Mutational series of a minibinder against a DUF192 domain-containing protein

Target, a DUF192 domain-containing protein from a Gemmatimonadota bacterium: MKLLVFLLAAAAAFPFAKPNAEVRLDSGGPANSVTAATEATALVIFRGDTVRAEVANTPETRGQGLMFRDAVPDGTGMLFVFDREAQRSFWMQNTFVALDVAWIDRNFVIVDIQQMEPETTDIHDGARPAMYALEVRQGWFAEKDIRVGDRCELIFSP

Starting minibinder, 93 residues: LTEEEVKEKIKAIKDKHMKVKTDEQLGELIDEVGEPVEELLEILEEQAGDVELVSESKPMILELLWMLKFTAEYRGNKELAEKVQAIIDRVEQ

Structure prediction before any mutation:
Amino acid sequence: MKLLVFLLAAAAAFPFAKPNAEVRLDSGGPANSVTAATEATALVIFRGDTVRAEVANTPETRGQGLMFRDAVPDGTGMLFVFDREAQRSFWMQNTFVALDVAWIDRNFVIVDIQQMEPETTDIHDGARPAMYALEVRQGWFAEKDIRVGDRCELIFSP
Amino acid sequence: LTEEEVKEKIKAIKDKHMKVKTDEQLGELIDEVGEPVEELLEILEEQAGDVELVSESKPMILELLWMLKFTAEYRGNKELAEKVQAIIDRVEQ
């Protein structure tokens, strides 16, 4: 969103709750790399089920991930966006919420799904190279019958 | 100084980060990151370095540095967080 909403201190309370049409025009789509880390969002759509995701498309936002969160509500998550398809690994250091992660290739196909337990030391290596990864609360993919081989649509906002 | 060699060094540091339980261990790990950072900065200064290596190594090192900074902040250690920020600033210039 335009307006990044970098207003008063209060703006920090809900910086990415509300997209703005002017920001959509400015963003121009995924190729516009100048997006405020905490305000970039996307819809990740699997048939009739949608994840409203925060976008982690910089080293800062990808490094933070979902660490220190108290909860990841149903239908929300984080979409990790990389600049090329490659081996991607995930860790649960300082991550207090049980998560599932889907690795997604450049053709928007899920190539691996793994369950990640909070605060474990396991390194979760994706089974195949990925251009994206989607983290949601643990169990969400199974509840929606979303599996390896399923295709998604990504709609970046703004 | 291959892409694989850099990736292995970063992966080893991330493994140690998962086992960090004290500020002393975190500080030691932050010091350990200095070597791959200096290697990256030398490659960037040469300009003729491997463009693919530079392109991938820089974001990987930055991701690790941000992870370390947020860990220091969560632990309430501003000194370590500022130390990591200074390294981040050097890499991003």

The site on the target comprised a helical stretch (P59, E60, R62, G63, Q64) and surrounding loops, which offered hydrophobic side chains (M67, F68, W91, F96, I123) alongside polar and charged ones (D83, R84, Q93, N94, D125). Binder helix 3 lay along the helical stretch, reaching target R84 at one end and target F68 and F96 at the other. Binder helix 1 covered the loops around target W91.

All structures and binding changes here were computed, and none was checked by measurement. Each mutant was made from and compared with the parent, meaning the best design up to that point. Mutations always refer to the binder.

1. M18V and Y74V. Binder M18, in helix 1, rested against target W91, T121 and D122, and binder Y74, in helix 3, against target F68 and F96. For this double mutant, predicted binding probably deteriorated, and the starting design remained the parent. No reliable pose emerged. Valine may have been too short to reach one or both patches, but the two mutations could not be judged separately.

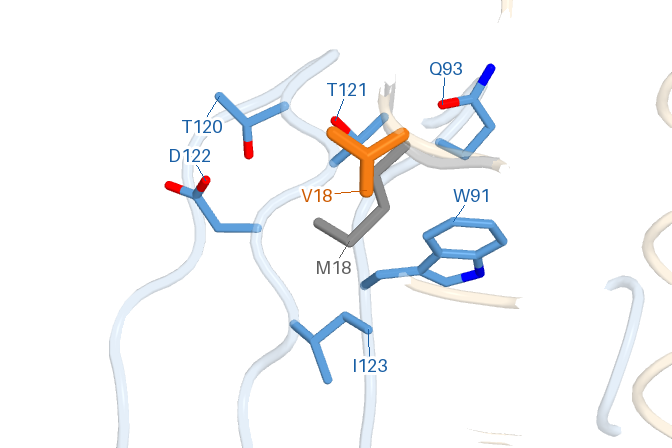
M18V near target W91, T121 and D122, with the old side chain in gray, the new one in orange and target residues in blue. Throughout, dashed lines are the polar contacts of just the one model drawn; a bond that most other predictions lack is treated as absent in the text.

2. L62M. Binder L62, in helix 3, lay against target P59. For this variant, we expected weaker binding than the parent's, and leucine stayed. The complex could not be modelled with confidence, so contacts gave no explanation. Methionine is hydrophobic too, but its greater flexibility may have made it a poorer partner for the proline ring.

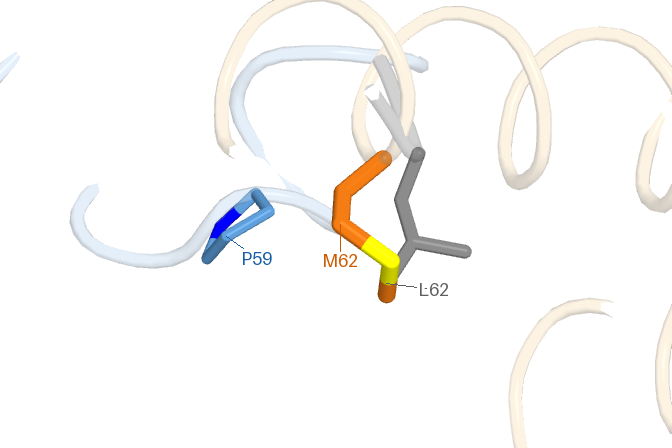
L62M beside target P59.

3. L62I. The same binder leucine, in contact with target P59, was exchanged for its isomer. The mutant was predicted to bind less avidly than the parent and was dropped. Its placement on the target was again uncertain. Isoleucine keeps leucine's volume but branches closer to the backbone, which suggested that shape mattered here.

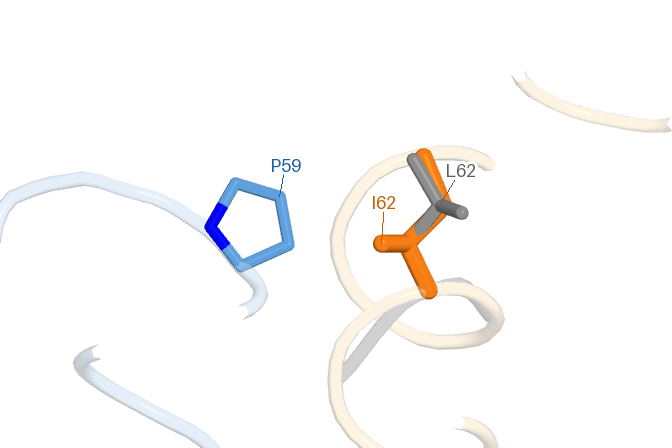
L62I beside target P59, with the mutant laid onto the parent's pose.

4. K7R. Binder K7, in helix 1, sat near the like charge of target R84. The prediction flagged a possible affinity gain, and K7R was carried forward. Arginine left a positive charge near target R84, so relief of repulsion was an unlikely cause. The binder shifted, however, and its E56 now packed against target R84 as well as pairing with its charge. The benefit may have come indirectly from this reseating.

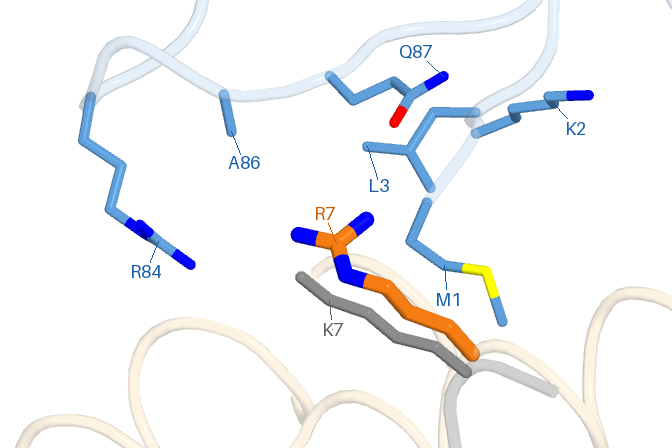
K7R with target R84, A86 and Q87.

5. R7V and Y74L. Binder R7 lay near target R84, while binder Y74 covered target F68 and F96. The computed binding call was a large loss, and neither mutation was kept. There was no trustworthy pose to inspect. Both mutants lacking Y74 had fared badly, consistent with a need for an aromatic ring against the two phenylalanines, although each carried another mutation that could have been responsible.

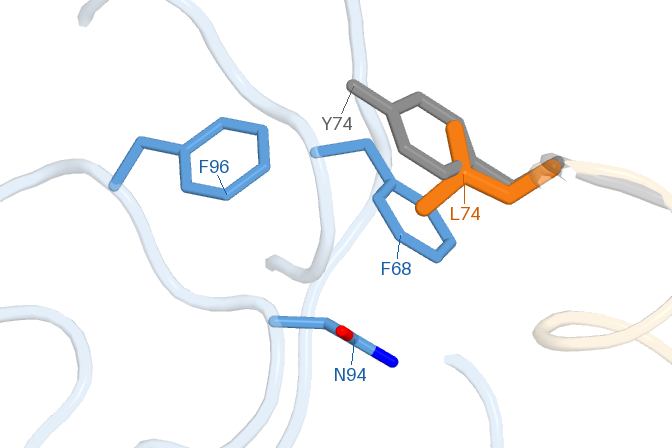
Y74L with target F68, N94 and F96, the mutant laid onto the parent's pose.

6. E56I and P59D. In helix 3, binder E56 packed against target R84 and formed salt bridges with target R84 and R88. The binder's P59 only grazed the target's P59 and R62. Modelled binding probably improved, and both mutations entered the parent. In a shifted pose, binder I56 lost the salt bridges but still leaned on target R84. Binder D59 touched target P59 and formed a salt bridge with target R62, despite the like charge of target D83 nearby. The new ion pair, removal of a proline from a helix, or nonpolar packing along the arginine side chain could each have helped.

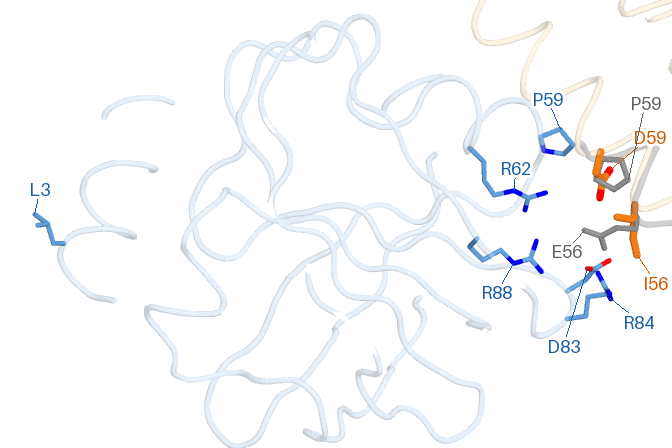
E56I and P59D with target P59, R62, D83, R84 and R88.

7. L62I, on the updated parent. Binder L62 still rested on target P59. We expected much weaker binding than the parent's for this variant, which was set aside. Binder I62 kept the contact, but the pose moved: binder W66 came off target P59, while binder M67 met target G63. Isoleucine had now been unfavorable in two backgrounds, perhaps because its branching altered how helix 3 sat on the target.

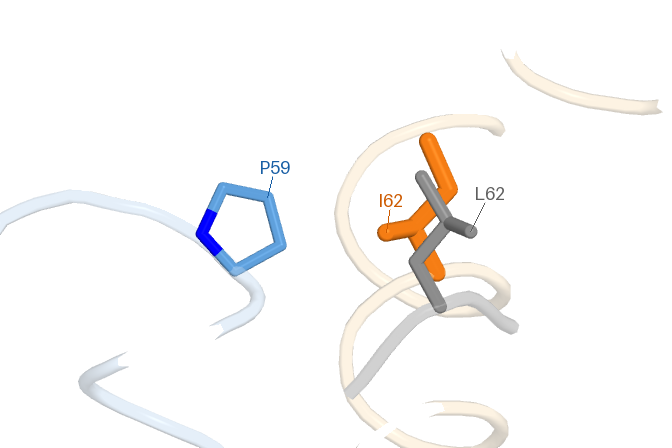
L62I next to target P59.

8. P36I and M67S. Binder P36, in helix 2, had no stable contact with the target, and the binder's M67, in helix 3, packed against the target's M67. The mutant was predicted to bind far more avidly and became the parent. Binder I36 made no stable contact either, whereas binder S67 hydrogen-bonded to the backbone of target G63. As the pose adjusted, binder M18 reached target I123, and binder F70 traded target M67 for F68. A small polar side chain plausibly allowed a close approach to the glycine, which has no side chain to shield its backbone. Replacing the proline may also have steadied helix 2, so the credit could not be assigned.

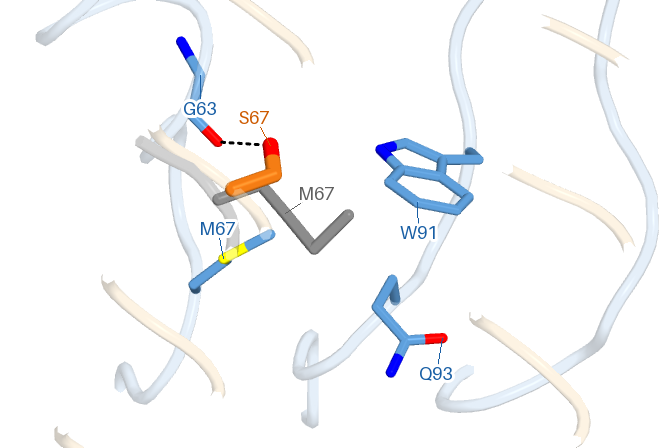
M67S with target G63, M67, W91 and Q93.

9. L62Y. The binder leucine facing target P59 was replaced with an aromatic residue. The prediction flagged a possible large affinity loss, and the parent stood. Binder Y62 still packed against target P59, so the contacts did not account for the drop. Together with the methionine and isoleucine results, it suggested a position closely fitted to leucine.

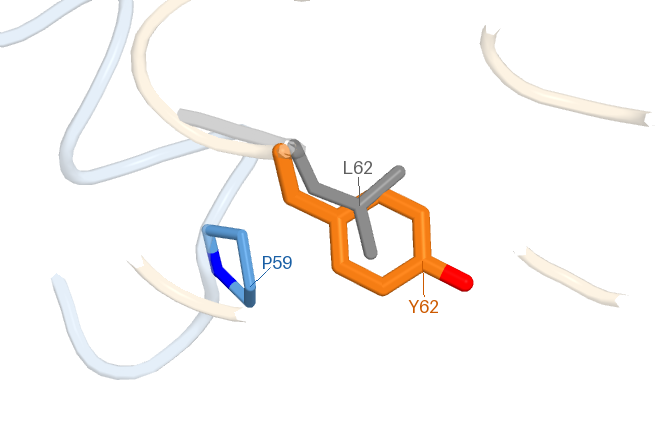
L62Y beside target P59.

10. E52D. Binder E52, in helix 3, made only glancing contact with target R84. The computed binding call was essentially no change, and glutamate was retained. Binder D52 did form a salt bridge with target R84. Exposed ion pairs often repay little more than the cost of shedding water, which may have been the case here.

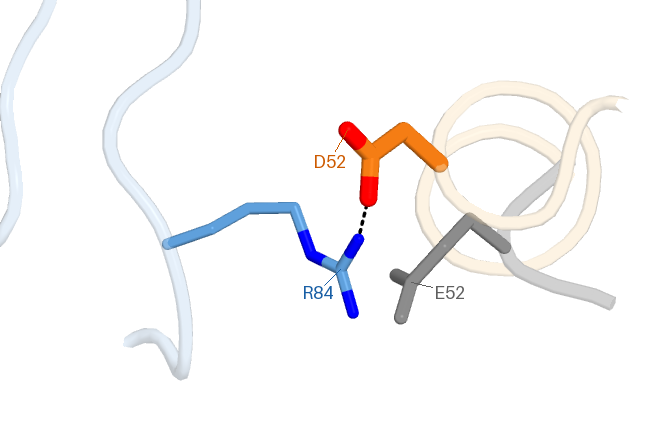
E52D beside target R84.

11. M18F and W66Y. Binder M18 lay against target W91, T121 and I123, and binder W66 against target P59 and E60. Predicted binding probably deteriorated, and the pair was discarded. Binder F18 kept target T121 but left W91 and I123 for Q93, E119 and T120, while binder Y66 retained the tryptophan's partners. Binder H17 gained a hydrogen bond to target Q93, and binder F70 lost target F68. Trading hydrophobic neighbors for polar ones at position 18 was a plausible cost, though the smaller ring at 66 could also have contributed.

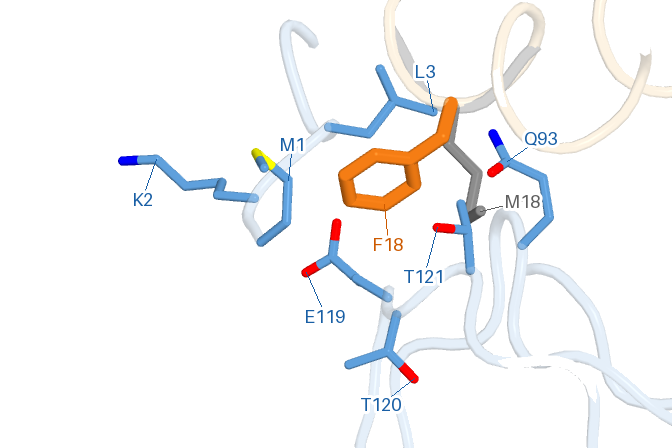
M18F with target Q93, E119, T120 and T121, the parent laid onto the mutant's pose.

12. D59N and F70A. Binder D59 paired with target R62 close to target D83, and binder F70 covered target G63, Q64 and F68. We expected this variant to bind more weakly than the parent, and it was not kept. Both new side chains only brushed the target. The salt bridge from binder K11 to target D125 also disappeared, as did the hydrogen bond from binder S67 to target G63. Losing the charge pairing, the ring's packing, or both probably outweighed any relief of repulsion from target D83.

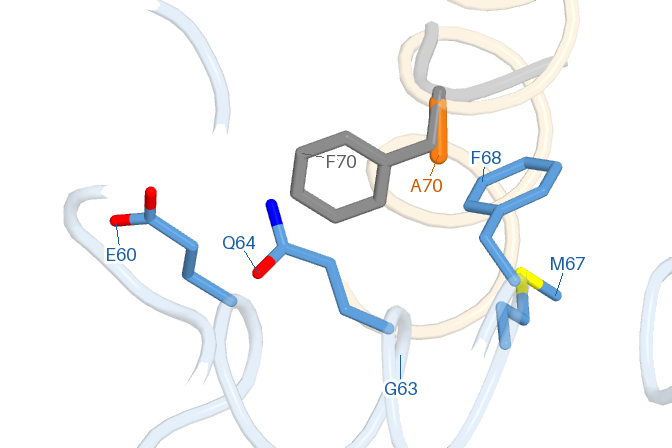
F70A with target G63, Q64, M67 and F68.

13. T71Q. Binder T71, in helix 3, hydrogen-bonded to target N94. The mutant was predicted to bind less avidly than the parent, so threonine stayed. Binder Q71 lost the bond and merely skimmed target Q93 and N94, while binder M18 exchanged target I123 for Q93. Glutamine can form hydrogen bonds too, but its extra length probably put the polar group out of register.

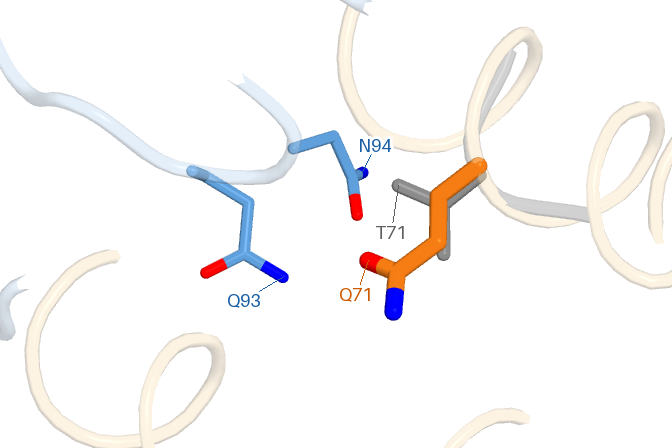
T71Q with target Q93 and N94.

14. H17M. Binder H17, in helix 1, contacted target W91 and Q93. The prediction flagged a possible affinity gain, and H17M joined the parent. Binder M17 packed against target W91 alone. A flexible, nonpolar thioether may have suited the indole ring better than the more polar histidine did, enough to offset the lost contact with target Q93.

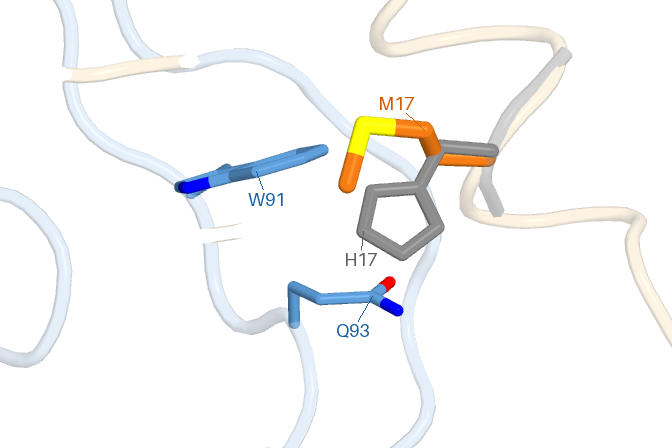
H17M with target W91 and Q93.

15. L64E. Binder L64, in helix 3, had no persistent contact with the target. The computed binding call was a large loss, and leucine was retained. Binder E64 scarcely reached target W91, and the hydrogen bond from binder S67 to target G63 was lost. The leucine may have supported the binder's own packing, in which case a charge there could have disturbed helix 3.

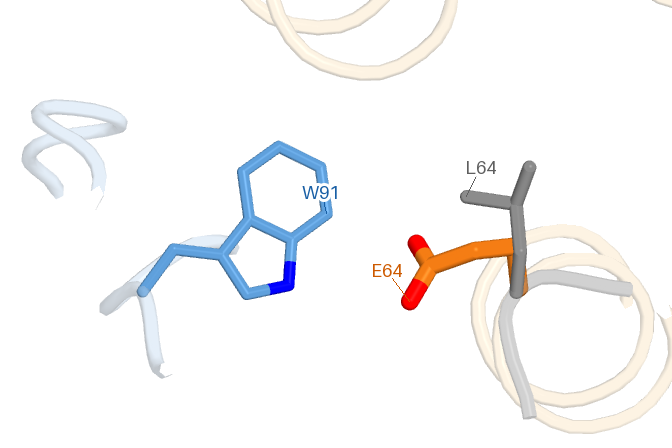
L64E near target W91.

The best design overall was mutant 14, which carried K7R, H17M, P36I, E56I, P59D and M67S. It was predicted to bind far better than the start, and its interface was modelled with confidence.

Final sequence: LTEEEVREKIKAIKDKMMKVKTDEQLGELIDEVGEIVEELLEILEEQAGDVELVSISKDMILELLWSLKFTAEYRGNKELAEKVQAIIDRVEQ

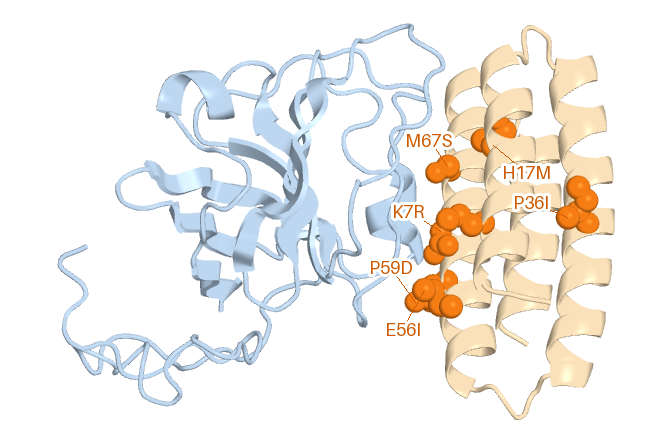
The whole final complex, with the target in pale blue, the binder in pale orange and the side chains that differ from the start as orange spheres.

The predictions favored a binder whose helix 3 fitted closely along the target's helical stretch. Binder L62 and W66 covered target P59, with leucine preferred over every alternative tried at 62. The acidic binder residues D59 and E63 paired with target R62, and the short hydroxyl side chains of binder S67 and T71 bonded to the target's G63 backbone and N94, respectively. At one end, aromatic binder F70 and Y74 met the target's F68 and F96 patch, and at the other, binder I56 lay against target R84. On helix 1, the favored design placed methionines at 17 and 18 and lysine at 14 against target W91, with arginine at 7, which in the final model rested on target Q87. The preferences at binder positions 18, 36, 56, 59, 66, 67, 70 and 74 came only from paired mutations and were less certain, and positions 14 and 63 were never varied.

The predictions argued against reshaping binder L62, lengthening T71 to glutamine, or putting an acid in place of L64, even though that leucine had no steady target contact. Mutants that trimmed the binder's aromatic side chains also fared worse, and an added salt bridge from position 52 to target R84 brought no expected benefit.